Q: The target is a LuxR-family two-component transcriptional regulator from Dyadobacter.

Target sequence: MNALLIEDHAVVRMGMRLVIREVFQHAAVFESEDFNDGLRIVQEKPIDLVVLDIHLPGGQDVKMIDMIKSIRRETKILIFSGLPEDKYALKYVQAGADGYLSKRSDPEMYGEAVLAVVNDKKYLSEVVREQLVTQLPQNYNKIKRKKWIGLTDRELEISRLLIRGLWTKEIATQLELKLSTVSTFKKKIFQKCGVTSSIELSKIIDDVAAPGY

Starting minibinder: PSEDERRVAAGARQDLANLRQAVKDSGGAITRKEENERLVEIFTKYFGIMDELGLSTKMKIPVFSFGVEYIQ

Predicted starting complex, target first:
Amino acid sequence: MNALLIEDHAVVRMGMRLVIREVFQHAAVFESEDFNDGLRIVQEKPIDLVVLDIHLPGGQDVKMIDMIKSIRRETKILIFSGLPEDKYALKYVQAGADGYLSKRSDPEMYGEAVLAVVNDKKYLSEVVREQLVTQLPQNYNKIKRKKWIGLTDRELEISRLLIRGLWTKEIATQLELKLSTVSTFKKKIFQKCGVTSSIELSKIIDDVAAPGY
Amino acid sequence: PSEDERRVAAGARQDLANLRQAVKDSGGAITRKEENERLVEIFTKYFGIMDELGLSTKMKIPVFSFGVEYIQ
């Protein structure tokens, strides 16, 4: 596991390095004191987790999240901030952050936040979760709900290839599956998503999640 | 917590209090950069003591939290 700490206070970086290594004993921990150096490291190294302070030299507020995700969509972002969660966390979560951890939190929560975010879980308060749900369009909520109820990881993988315009035979070749197996998955995906074509599927999936590289 | 852990925590808190007072008493003579350097020195000292005492790495996390509080 490769982590990057973007934080201008050396003592905070010292402590977060310890937290990360306590959870992930063999973690490689990179550090930067400013945002532009942090971006360079994300470009050069396969960073799994960024722990990001909001108030740092060269900081660009919510744009920082999008800039990191634009380089590597799979990189997880945990905001680690002294700002009040109830006023600020929603803003960063809506920009794509995977979690928001207050510097005022009990230190026992720091490891939990790191573990959750690296394991593809959101680290968010219940209040922030409710705020996110109430702000989504009705169609968007339907699509999100279907995704959680219906698509397996394999079905999601195949749906992404369908959206890219791959034919059933090309998908079968790429995933080393029989053509009949891919056809069965395609039928299940369309049934679960309530669509009848790859064009309809692409409109639903594109509205919910950014295409991967 | 063990007696050694309590002594380390108390020492770290005292050194941080002393630094905060020294910065206040300096009237600006101690710069932000110098203050941050002294913070690093304090934590390097107490983490080194914890290593010499054979205390587990996870016991450093509560001591580190004093530094986060200080910066706030």

A: All structures and binding effects discussed here are computed predictions, not measurements.

Q: Categorise I61S, in the binder's third helix: does it enhance affinity, reduce it or leave it alone?

A: It is predicted to reduce affinity, so the starting design remains the baseline. A branched hydrophobic side chain becomes small and polar, which may cost packing, but neither design is placed on the target reliably enough to tell.

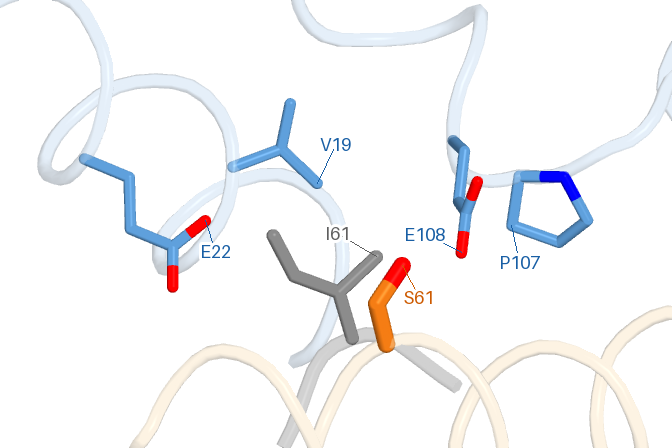
Binder change I61S, with the old side chain in gray, the new one in orange, and target residues V19, E22, P107 and E108 in blue. Here and below, any dashes link polar atoms that lie close in one sampled model; the text follows the consensus of the predictions, so the two can differ.

Q: Tell me whether F64L/I71Q, in the same helix, gains or loses affinity.

A: It loses predicted affinity. Both changes remove hydrophobic surface, one by replacing an aromatic ring and the other by introducing an amide. The binding geometry is uncertain, and neither can be blamed alone.

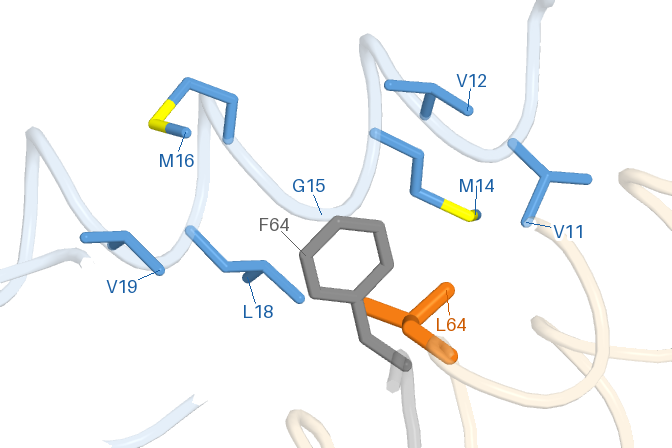
Binder change F64L, with target residues including V12, G15, M16 and V19.

Q: What would you expect F64N/S65I to do to the strength of binding?

A: Probably weaken it, according to the prediction. Binder position 64 turns polar while its neighbour turns hydrophobic. Without a dependable pose, contacts cannot explain why that exchange is unfavourable.

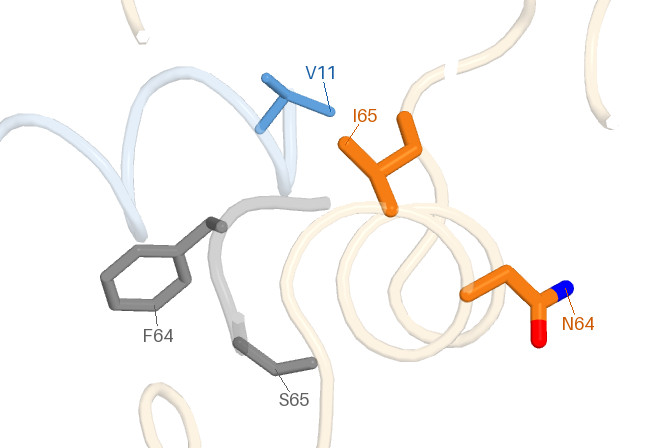
F64N/S65I, with the old binder laid onto the new pose and target V11 drawn.

Q: Is the K58R/Q72D mutant a weaker or stronger partner for the target?

A: Weaker, it appears from the modelling. Binder position 58, in helix 3, keeps its positive charge, while the terminal loop residue acquires a negative one. What either touches is unresolved.

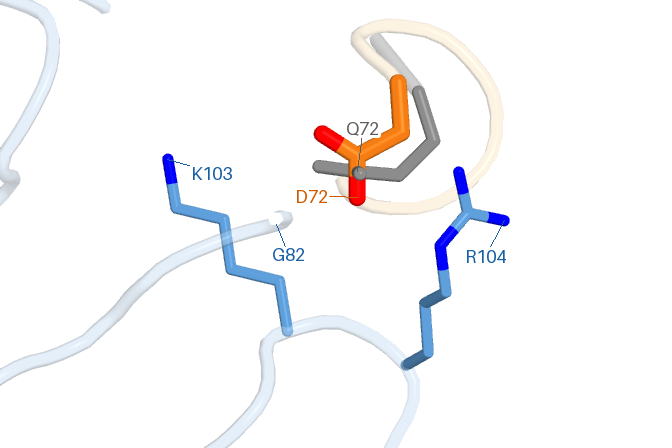
Binder change Q72D, with target G82, K103 and R104.

Q: True or false: compared with the baseline, F64H/V68F alters binding very little.

A: False; predicted binding deteriorates. Helix 3 of the binder takes a more polar ring at 64 and a much bulkier side chain at 68, but its placement is too uncertain to suggest a cause.

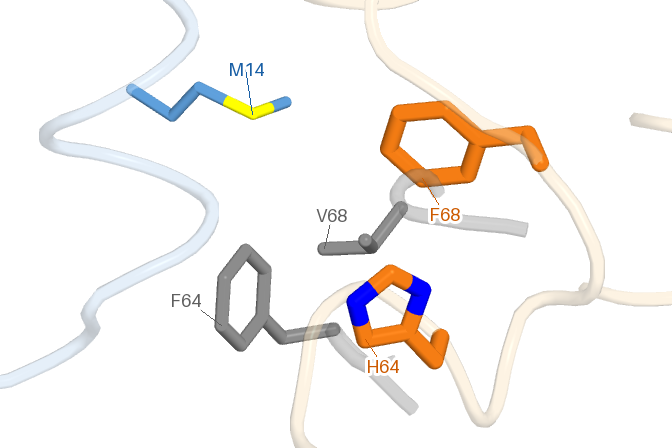
F64H/V68F, with the old binder superimposed on the new pose and target M14 drawn.

Q: How would you categorise the effect of F47I, in the binder's second helix?

A: Roughly affinity-neutral in the prediction, and the baseline stays. Isoleucine keeps the position hydrophobic, which suggests that the ring is dispensable here, although there are no trustworthy contacts to compare.

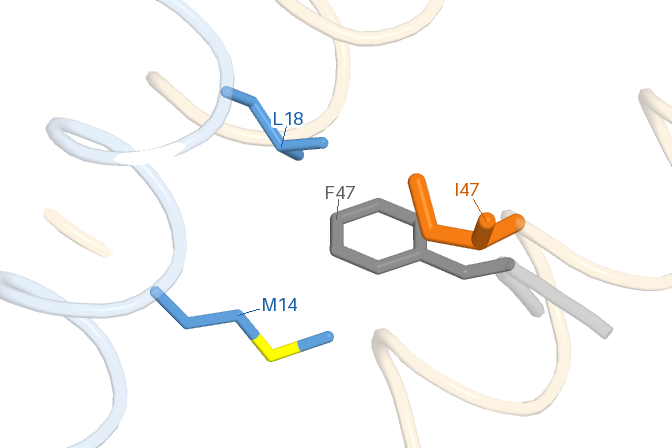
Binder change F47I, with target M14 and L18.

Q: Does the Q72N mutant gain or lose affinity?

A: It is computed to lose affinity. The binder's last residue keeps its amide but is one methylene shorter. With the pose still unsettled, the structural reason is unclear.

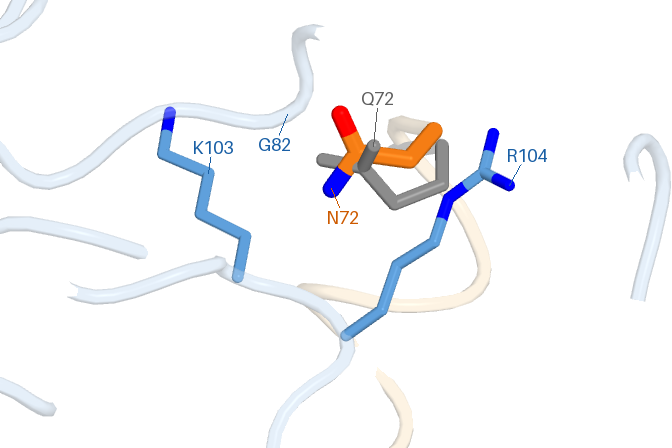
Binder change Q72N, with target G82, K103 and R104.

Q: What, if anything, should F43E/F64L do to binding?

A: It is expected to weaken it. The binder gives up two aromatic rings, for a carboxylate in helix 2 and a smaller hydrophobic group in helix 3. Lost nonpolar packing is a plausible cause, with no reliable pose to support it.

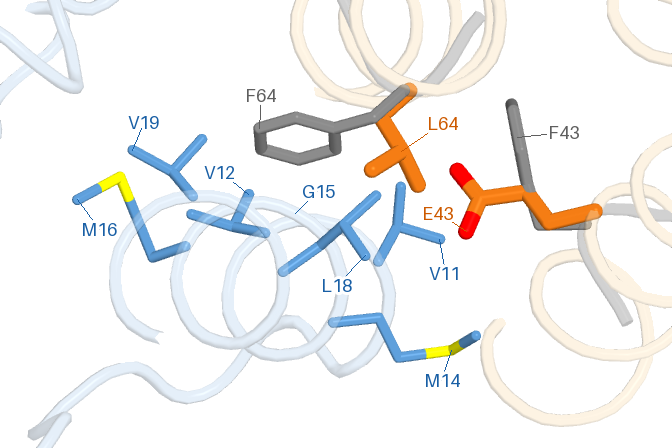
Binder changes F43E/F64L, with target residues including V11, M14, G15 and L18.

Q: Does I71L make the binder a weaker or stronger partner?

A: Stronger, by the prediction, and this mutant becomes the baseline. The binder now has a well-defined pose, in which L71, at the end of helix 3, rests against target loop residue H9. Leucine and isoleucine are the same size, so the difference presumably lies in shape: branching farther from the backbone suits a helix and may fit the histidine ring better.

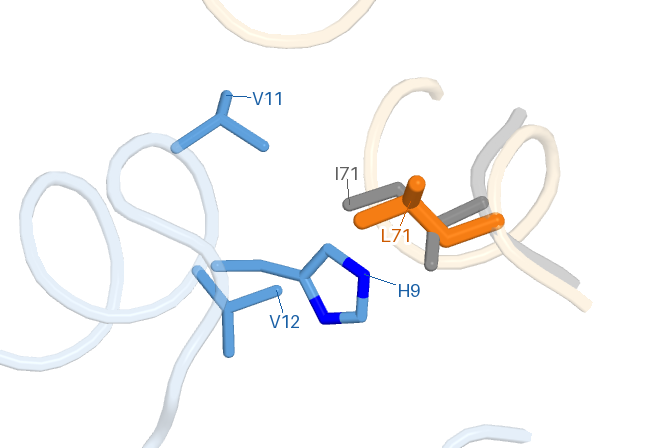
Binder change I71L, with target H9, V11 and V12.

Q: True or false: added to the I71L baseline, N36D/G67F makes little difference to binding.

A: False; predicted binding improves greatly, and both changes are carried forward. Binder G67 has no consistent contact with the target, whereas F67 lays its ring against target V11. Binder residue 36, in helix 2, only grazes target H9 as either asparagine or aspartate.

The wider interface also shifts. Binder F43 gains contact with target G15, and binder F64 with target V19, while binder V40, F47 and K60 lose target A10, M14 and L18, respectively. Covering a hydrophobic patch and replacing a flexible glycine in helix 3 make G67F the likelier contributor, but no mutant isolates it.

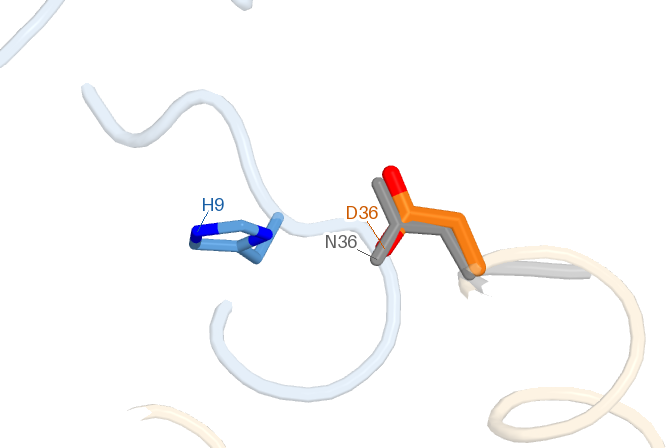
Binder change N36D, with target H9.

Q: Categorise Q72N on this new baseline: enhancing, reducing or neutral?

A: Affinity-reducing again in the prediction, so the binder keeps Q72. Both amides lie against target K103, and the contacts therefore do not explain the drop. The smaller asparagine may simply offer less surface to the lysine's hydrocarbon stem.

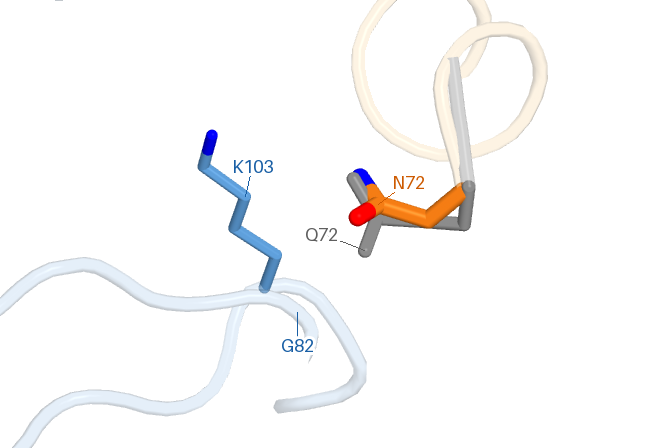
Binder change Q72N, with target G82 and K103.

Q: Tell me whether F64L, as a single change, gains or loses affinity.

A: It loses a great deal of predicted affinity and is not kept. Binder F64 sits among target V12, G15, M16, V19 and Y110, all in helices. Leucine retains only G15 and Y110, and binder V68 also comes away from target F80. Because target G15 has no side chain, it probably leaves a hollow that a broad ring fills better than leucine can.

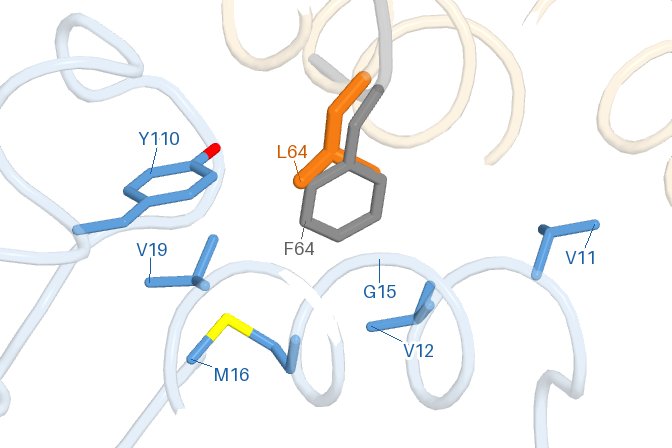
Binder change F64L, with target V11, V12, G15, M16, V19 and Y110.

Q: What would you expect from D36N/F47L, both in the binder's second helix?

A: Probably stronger binding; the prediction makes this the new baseline. Binder position 36 returns to asparagine and still only brushes target H9, while binder L47 meets target L18 as the phenylalanine does. The gains appear elsewhere, with binder V40 recovering target A10 and binder I61 reaching target L18. A smaller residue at 47 may let both helices settle more closely, though removing the charge at 36 could also contribute.

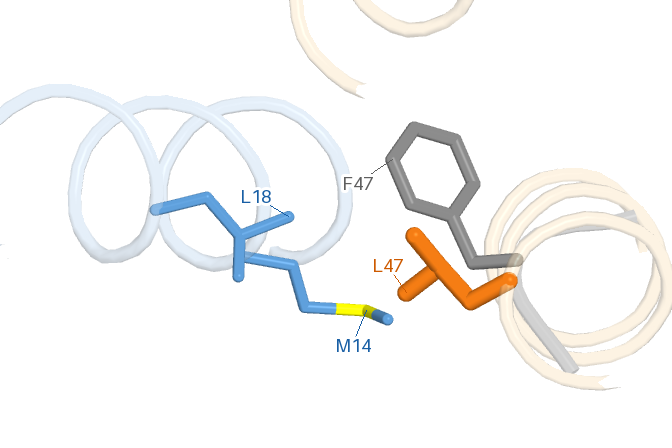
Binder change F47L, with target M14 and L18.

Q: Is the F64S/S65W mutant a weaker or stronger partner?

A: Far weaker, the modelling suggests, so the baseline holds. Binder S65 touches only target P107, whereas W65 lies against P107 and Y110 and forms hydrogen bonds to Y110 and the backbone of target K103 and S105. Binder I61 also picks up target E22.

However, binder S64 merely skims target G15 and L18, vacating the hydrophobic site that the ring occupies. Binder V40 loses target A10, and binder F43 and L47 both lose target L18. The new hydrogen bonds apparently cannot repay that lost packing. This fits the F64L result, although the tryptophan's own effect is unknown.

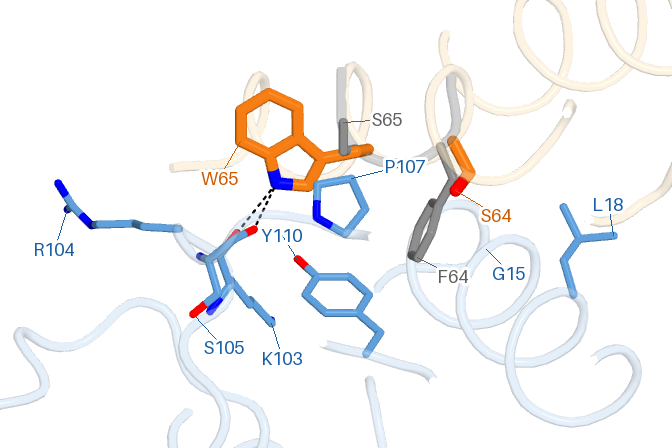
Binder changes F64S/S65W, with target residues including G15, L18, K103, S105, P107 and Y110.

Q: True or false: Q72I leaves binding much as it is in the baseline.

A: True, as predicted, and Q72 stays. Isoleucine keeps the contact with target K103 and adds one with target R104, to no clear benefit. The amide therefore seems unnecessary if an uncharged side chain supplies enough packing surface.

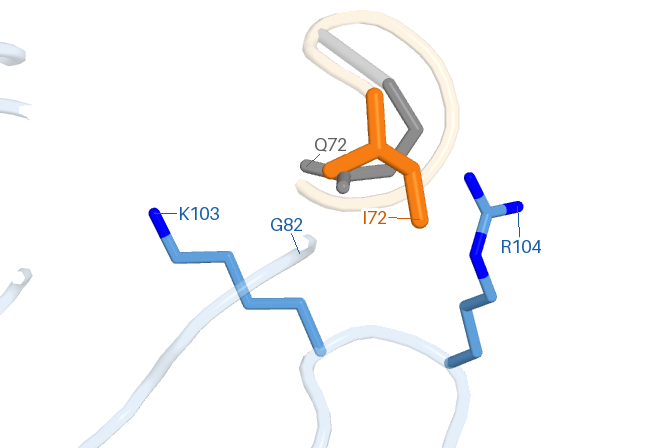
Binder change Q72I, with target G82, K103 and R104.

Q: Which category fits Q72K: enhancing, reducing or neutral?

A: It is computed to reduce affinity. Binder Q72 leans on target K103, whereas lysine lies against target R104, bringing two positive charges close together. Repulsion is a likely cost, along with the lost K103 contact.

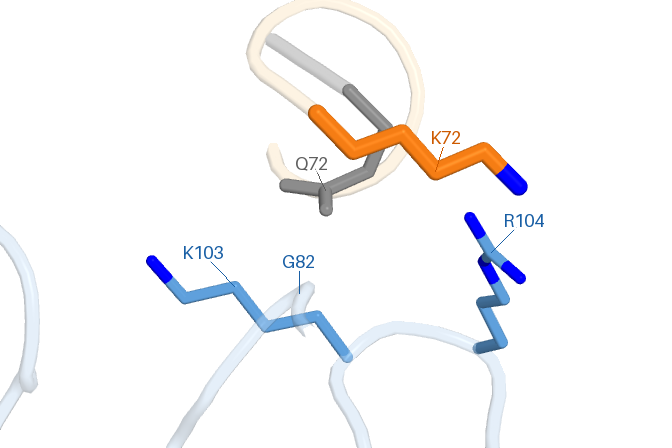
Binder change Q72K, with target G82, K103 and R104.

Q: Which design ranks best overall?

A: The F47L/G67F/I71L mutant, which is predicted to bind far better than the start and has a confidently modelled interface.

Its sequence: PSEDERRVAAGARQDLANLRQAVKDSGGAITRKEENERLVEIFTKYLGIMDELGLSTKMKIPVFSFFVEYLQ

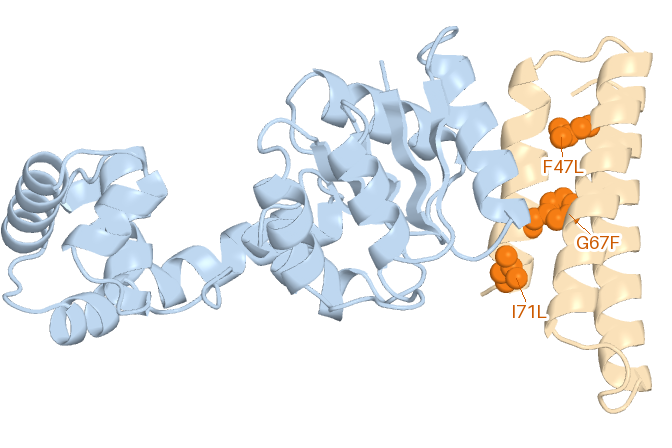
The whole final complex, with the target in pale blue, the binder in pale orange and the side chains that differ from the start as orange spheres.

Q: What does this target want from a binder?

A: The predictions favour a hydrophobic face, built from binder helices 2 and 3, that covers the target's helical surface from A10 to V19. At its centre they favour phenylalanine at binder position 64, over target G15 and reaching Y110. Further along helix 3, they favour leucine at 71 against target H9, and probably a large hydrophobic residue at 67 against target V11.

From helix 2, binder L39, V40 and F43 together cover target A10, V11, M14, G15 and L18. Binder position 47 also meets L18, and an aliphatic side chain seems sufficient there. Around this core, binder K60 and I61 contact target L18, binder I61 and S65 contact target P107, and binder V68 contacts target F80 and K103. Binder T57 adds a hydrogen bond to target E22. The preferences of those surrounding positions are not individually established.

At binder position 72, beside target K103 and R104, glutamine and isoleucine do about equally well. The predictions argue against asparagine or lysine there, against serine at 61 in the starting design, and most strongly against shrinking the ring at 64, even when the replacement is hydrophobic or a neighbour adds hydrogen bonds.